# Side-chain changes in a minibinder against a Marinobacter DUF6957 protein

The target is a DUF6957 family protein from Marinobacter, possibly a single domain of it.

Target sequence: MKMADTIIKDWFLVCLEYENNIVAQVLWGLVVKDNKGRWQPEDYVCTSKVIKHLADGVFLTKNSRYECSGKGRVVTLEAEAIFELRSGISPEEYLTLKGLKERGFQTD

Starting binder, 79 residues: MKRYIFRLLRRFFIRALLRGPGSKEERRELIKIYVELMKLLSKMSKKEAKKILEEFFKEAFGPKSFEEVFEELLENQPV

Folding the sequences together gives this model.
């Protein structure tokens, strides 16, 4: 029916938590194809707020429809992580590096 | 130390403010900067690190609260 604006892979649905509430969801993923001509394959994207879950792996933001390829993951991160996500740190990398910080990088 | 940390934070957060996808090569560089920042901040007390980050946030976003910046990052984007 409708075509996706962007197809992403290796993707996460990120639930952003602030003061013990989920205040927004965003997608993070690697571009497979962008039908609006904005992005190259393998670029990362961190979307604006997801406003509707249309189907399994299909999401709508205010301006774009995303189709997510493959099995994704749902993660909950603190809302402050939005800066890291927008700068290209994946949700998995964020969790890994935050774990290392809490242990003090002592295994270095 | 503080001046160097601010320089790294500015390089890191400029990408966050550009809004939109970034290249694989750009991401690789930003990950290196992020790791360096985390190492530097881990060498000081949590109180000192929090103070530095709060000072940077005020420099970068002025009088805006976190909530105001968060909403702007999520609502006013073309993606």
């Amino acid at each position: 029916m409708k075509m996706a604006d962007t197809i992403i892979k290796d993707w996460f649905l990120v639930c952003l938590e602030y003061e013990n509430n989920i205040v927004a969801q965003v997608l993070w993923g690697l571009v497979v194809k962008d039908n609006k001509g904005r992005w190259q394959p393998e670029d990362y994207v961190c979307t604006s707020k997801v406003i509707k879950h249309l189907a399994d792996g299909v999401f709508l933001t205010k301006n774009s429809r995303y189709e997510c390829s493959g099995k994704g993951r749902v993660v909950t991160l603190e809302a402050e992580a939005i800066f890291e996500l927008r700068s290209g740190i994946s949700p998995e990398e964020y969790l890994t590096l935050k774990g290392l910080k809490e242990r003090g990088f002592q295994t270095d | 130390m503080k001046r160097y940390i601010f320089r790294l934070l500015r390089r890191f957060f400029i990408r966050a403010l550009l809004r939109g996808p970034g290249s694989k090569e750009e991401r690789r560089e930003l990950i290196k900067i992020y790791v360096e920042l985390m190492k530097l901040l881990s060498k000081m007390s949590k109180k000192e690190a929090k103070k530095i980050l709060e000072e940077f946030f005020k420099e970068a976003f002025g009088p805006k609260s976190f909530e105001e910046v968060f909403e702007e990052l999520l609502e006013n984007q073309p993606v």

The target's site combines a hydrophobic helical surface (I82, F83, L97), strand residues (Y18, Y44, C46) and loops (W39, K49, S87). The binder meets it with its first, second and fourth helices, a loop and its tail.

All structures here are computed, and every shift in binding is a prediction rather than a measurement. Each candidate is compared with the parent, the best design so far.

## L30I

In which direction does L30I push predicted binding? Nowhere; it stays about level, and the parent remains. In the binder's second helix, leucine only grazes target S87 and I89, while isoleucine packs against both. Binder F12 meanwhile trades target I89 for F83, so packing may simply be redistributed.

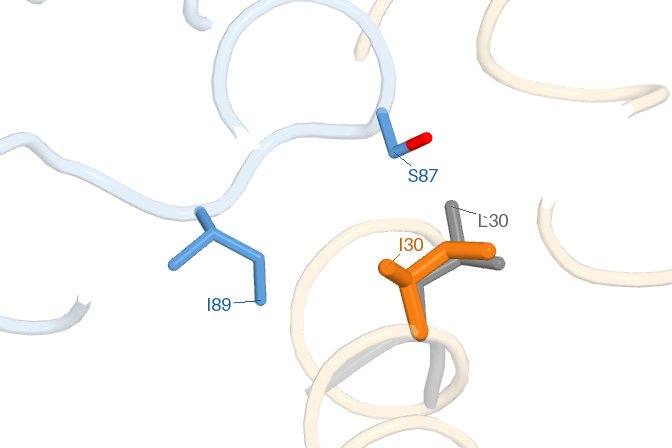
L30I beside target S87 and I89, with the old side chain gray, the new one orange and target residues blue. In every panel, a dashed line is a polar contact in that particular model; the text counts only contacts that most of the models share.

## L73T

If we make L73T, do we lose affinity? Yes, predicted affinity falls sharply. Leucine in the fourth helix covers target I82 and F83. Threonine touches only target R86, and binder L74 and E75 lose their bonds to target K49. A short, polar side chain probably leaves this hydrophobic patch poorly covered.

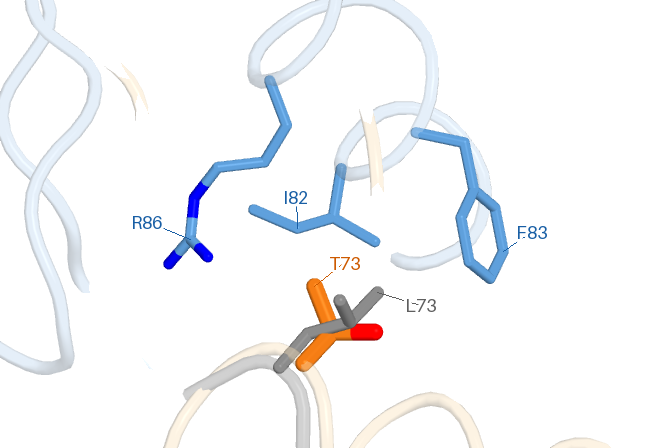
L73T with target I82, F83 and R86.

## R15F, F66L and F70H

R15F, F66L and F70H: keep or toss? Toss; predicted binding is far worse, with no reliable placement of the binder. In the parent, first-helix R15 hydrogen-bonds to target Y44, while fourth-helix F66 and F70 cover a patch including target L16, Y18, A79 and F83. Shrinking one phenylalanine and making the other polar could undermine that packing, but the effects cannot be separated.

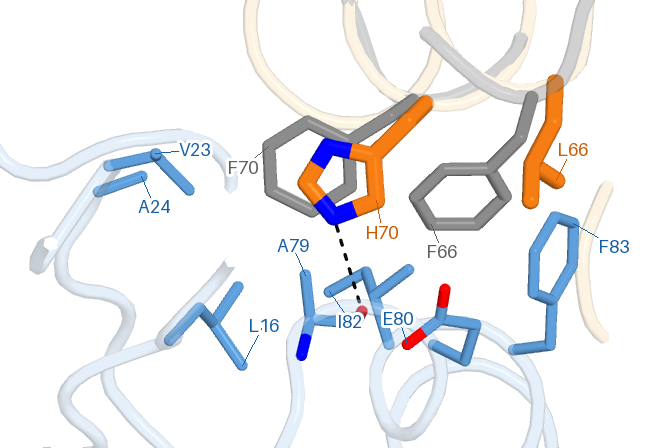
F70H and F66L with target L16, V23, A24, A79, E80, I82 and F83.

## R15F, K39I and V79N

Do R15F, K39I and V79N disrupt association with the target? Yes, modelled association weakens. Binder F15 cannot make arginine's hydrogen bond to target Y44, and second-helix I39 loses lysine's contact with target F105. At the binder's tip, N79 adds hydrogen bonds to target C46 and Y66. These apparently fail to compensate, though no single change can be blamed.

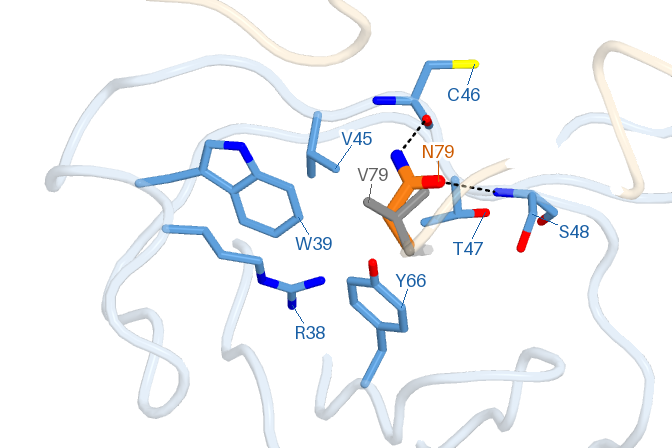
V79N with target W39, C46, T47, S48 and Y66.

## F66V

How does F66V look for binding? Very poor; predicted binding deteriorates greatly. Phenylalanine spans target Y18, A79, E80 and F83, whereas valine makes no lasting contact. Neighboring binder E67 also loses target Y18. Being hydrophobic seems insufficient here without the ring's reach.

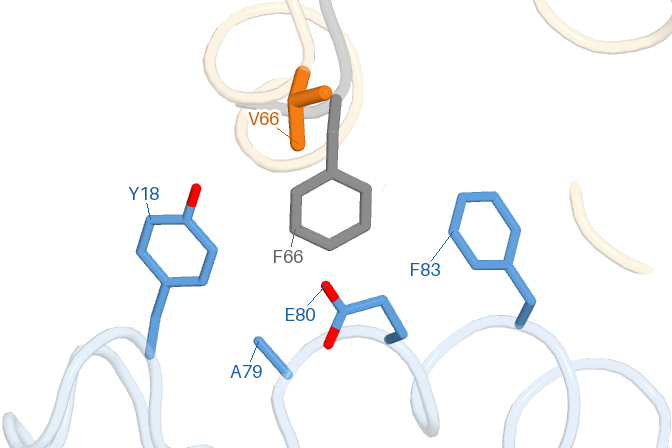
F66V with target Y18, A79, E80 and F83.

## Y34L, K39I and Q77N

Which way do Y34L, K39I and Q77N move predicted binding? Steeply downward. In the second helix, L34 keeps target I89 and L97 but loses tyrosine's packing and hydrogen bond with target E84, and I39 only brushes target F105. In the tail, N77 exchanges target N63 and R86 for C46, T47 and S48. The missing tyrosine is a plausible cause, but is not tested alone.

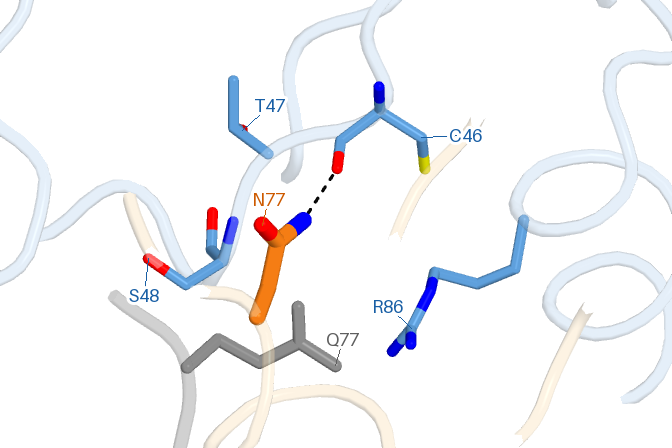
Q77N with target C46, T47, S48 and R86.

## R27Y, M38W, F70V and L73M

Do R27Y, M38W, F70V and L73M cost affinity? Yes, predicted affinity drops heavily, and the complex cannot be modelled with confidence. Tyrosine lacks the charge that pairs second-helix R27 with target E93, and tryptophan adds bulk where M38 meets target L97, K101 and F105. The other two changes reshape the fourth helix's packing on target I82. Any of them could contribute.

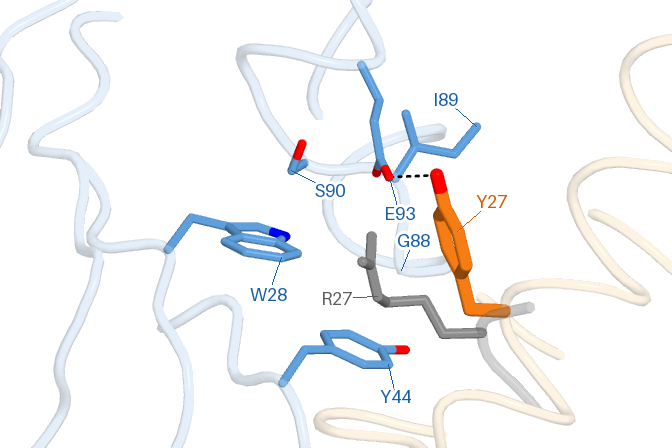
R27Y with target W28, Y44, G88 and E93.

## V79A

V79A: keep or toss? Keep; predicted binding improves, and this candidate becomes the parent. The terminal alanine still touches target W39 but gives up packing on T47, and its backbone bonds to target T61 and Y66 instead of S48 and T61. Binder E75 switches its salt bridge from target K49 to K62. A smaller side chain may let the tail settle more comfortably.

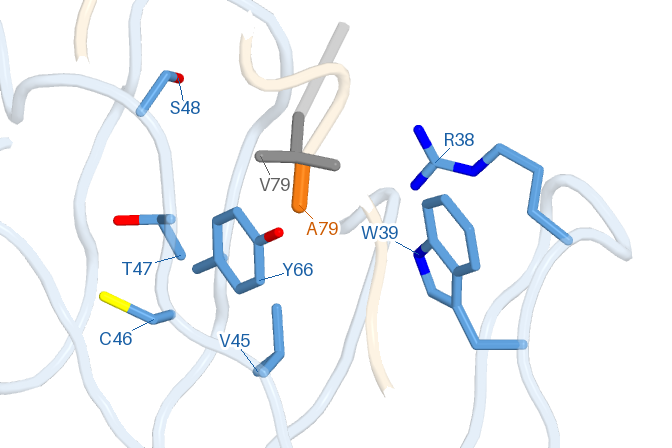
V79A with target W39, T47, S48 and Y66.

## G20S

Does G20S disrupt association? Yes, predicted association weakens. In the loop after the first helix, glycine barely reaches target W39, and serine adds only a faint contact with Y44. Binder E75 loses target K62, and binder Q77 loses its bond to target C46. The loop may need glycine's backbone freedom.

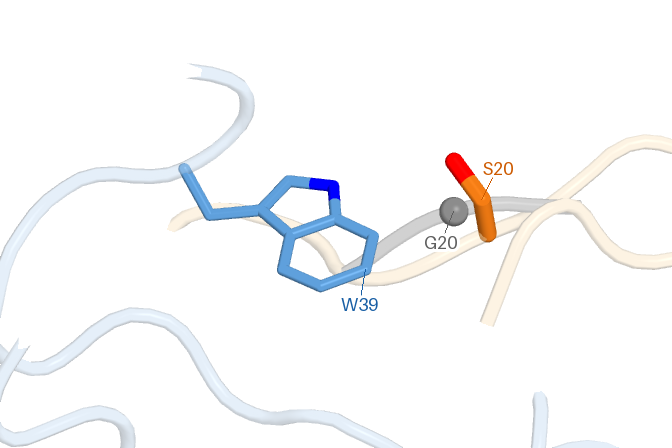
G20S beside target W39.

## F66L

What is the outlook for F66L? Very poor; computed binding falls a long way. Leucine holds none of the ring's contacts with target Y18, A79, E80 and F83. Binder F61 also leaves target F83, and binder E67 leaves target Y18. As with valine, an aliphatic group seems unable to stand in for the broad ring.

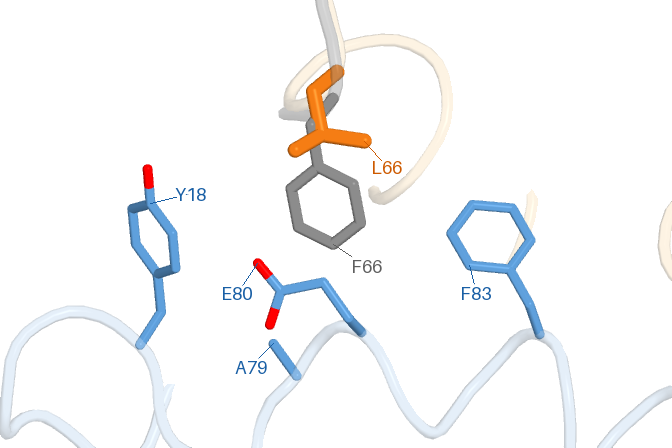
F66L with target Y18, A79, E80 and F83.

## F13Y, G22L, F66L and Q77E

Where do F13Y, G22L, F66L and Q77E take predicted binding? Far downward. First-helix Y13 adds a hydrogen bond to target E84, and the tail's E77 forms a salt bridge with target R38. However, L22 loses the loop's backbone bond to target Y44, and L66 again makes no stable contact. F66L is costly enough alone to obscure what the others contribute.

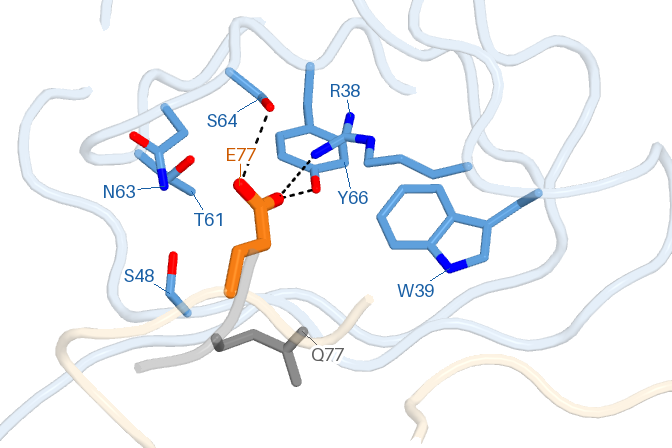
Q77E with target R38, S48, N63 and Y66.

## R15F, P21A, A49R and L74V

If we make R15F, P21A, A49R and L74V, do we lose affinity? No, we are predicted to gain it, and all four pass into the new parent. Fourth-helix L74 only skims the target, whereas V74 packs on target K49 and I82 and bonds to the K49 backbone. In the loop, A21 retains proline's contacts with target W39 and V45, while binder G20 gains a backbone bond to target C46.

Binder F15 rests on target S87 without arginine's bond to Y44, and third-helix R49 has no consistent contact in this candidate. Better seating of the loop and fourth helix may explain the gain, but the credit belongs to the group.

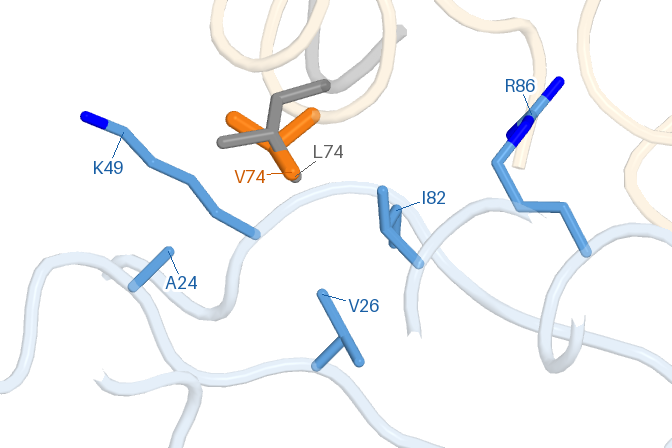
L74V with target A24, V26, K49, I82 and R86.

## G20S on the new parent

G20S in this setting: keep or toss? Toss; predicted binding worsens. Serine preserves the backbone bond to target C46, but nearby binder A16 loses its backbone bonds to target R86 and S87. A side chain here may shift the end of the first helix, consistent with a preference for glycine.

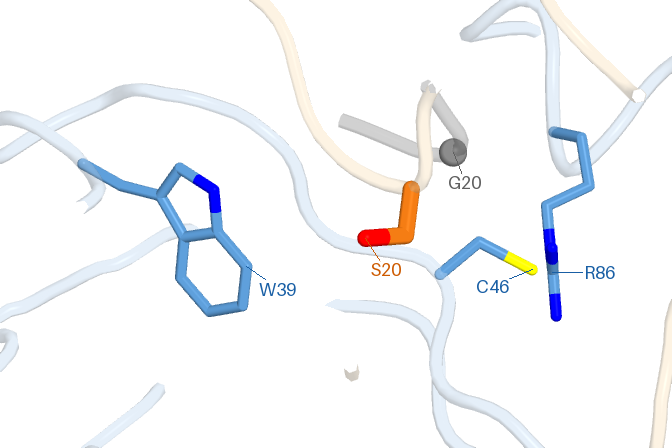
G20S with target W39, C46 and R86.

## S23T, M38I and E67M

Do S23T, M38I and E67M disrupt association? No, they are predicted to promote it, giving a new parent. Loop residue T23, like serine, only grazes target D43 and Y44. Binder I38 keeps target L97 and K101, while binder L41 and S42 gain packing on target F105. In the fourth helix, M67 keeps target Y18, adds V23 and removes a negative charge near target E19. Less repulsion and more packing plausibly help, though no change is isolated.

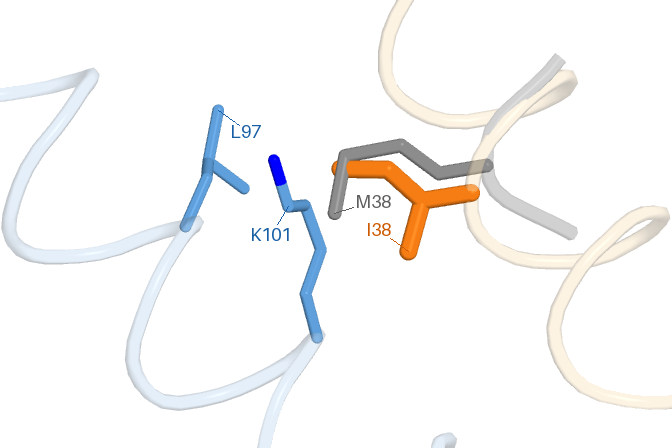
M38I with target L97 and K101.

## A16G, G20E, V74A and E75D

How do A16G, G20E, V74A and E75D look for binding? Very poor; predicted binding declines steeply. First-helix G16 loses packing on target F83 and backbone bonds to R86 and S87. Binder A74 and D75 keep their polar links to target K49 but lose their packing. Binder E20 adds contacts with target W39, T47 and Y66, which seemingly cannot offset the combined losses.

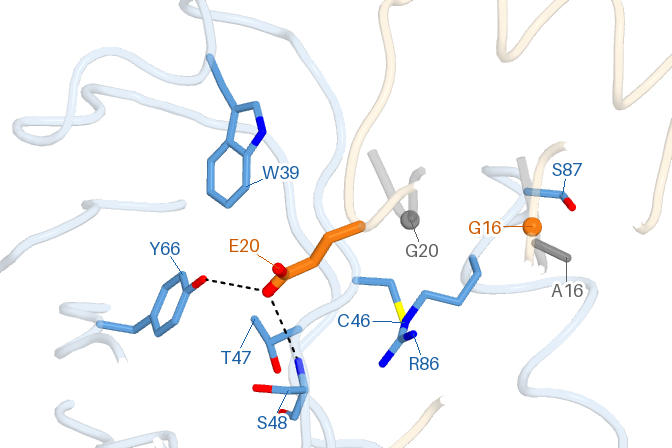
G20E and A16G with target W39, C46, T47, Y66, R86 and S87.

## L17A, G20S and F66L

In which direction do L17A, G20S and F66L push predicted binding? Downward. First-helix A17 gives up leucine's faint contacts with target F83 and R86. S20 keeps its bond to target C46, but binder A16 again loses its backbone bonds. L66 reaches target E80 and F83 this time, yet misses Y18 and A79. The decline fits the results of G20S and F66L alone, leaving L17A's share unknown.

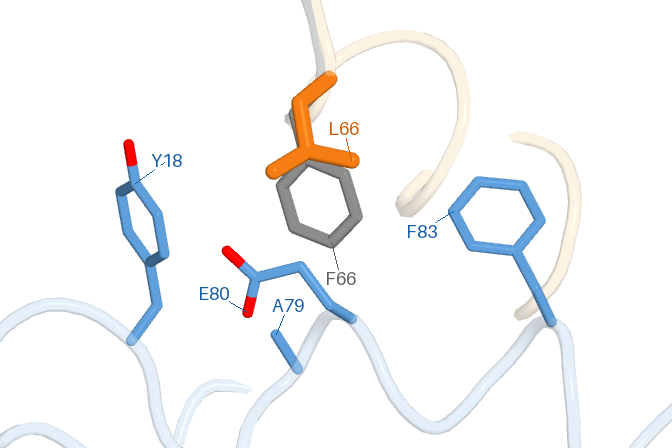
F66L with target Y18, A79, E80 and F83.

## What the target wants

The best design carries R15F, P21A, S23T, M38I, A49R, E67M, L74V and V79A, and is predicted to bind far better than the starting binder, with a confidently modelled interface.

Final sequence: MKRYIFRLLRRFFIFALLRGAGTKEERRELIKIYVELIKLLSKMSKKERKKILEEFFKEAFGPKSFMEVFEELVENQPA

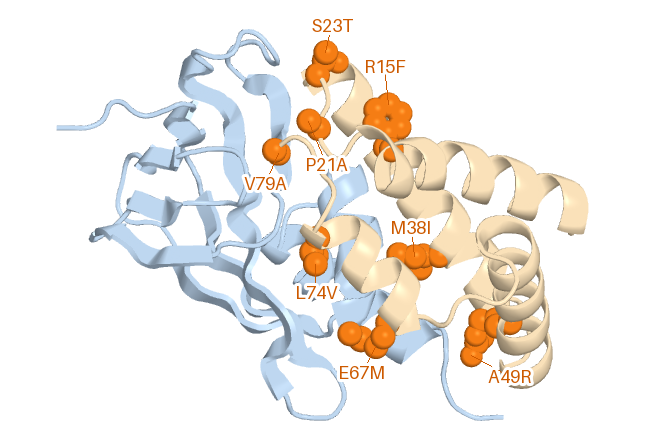
The final complex, with the target pale blue, the binder pale orange and side chains that differ from the start as orange spheres.

Most clearly, the predictions favor large hydrophobic side chains on the fourth helix: binder F66 across target Y18, A79, E80 and F83, and binder L73 on target I82 and F83. They also favor glycine at binder position 20, whose backbone pairs with target C46, and a small alanine at the binder's tip beside target W39.

Other preferences rest on grouped changes. Binder F70, V74 and uncharged M67 extend the hydrophobic face. Binder A16 and G22 supply backbone bonds, binder R27 pairs its charge with target E93, and binder Y34 offers both a ring and a hydroxyl to target E84. Binder I38, L41, S42 and R49 cover the region from target L97 to F105.

The predictions argue against valine or leucine at binder position 66, threonine at 73 and serine at 20. Added hydrogen bonds and salt bridges do not rescue the candidates that give up central packing.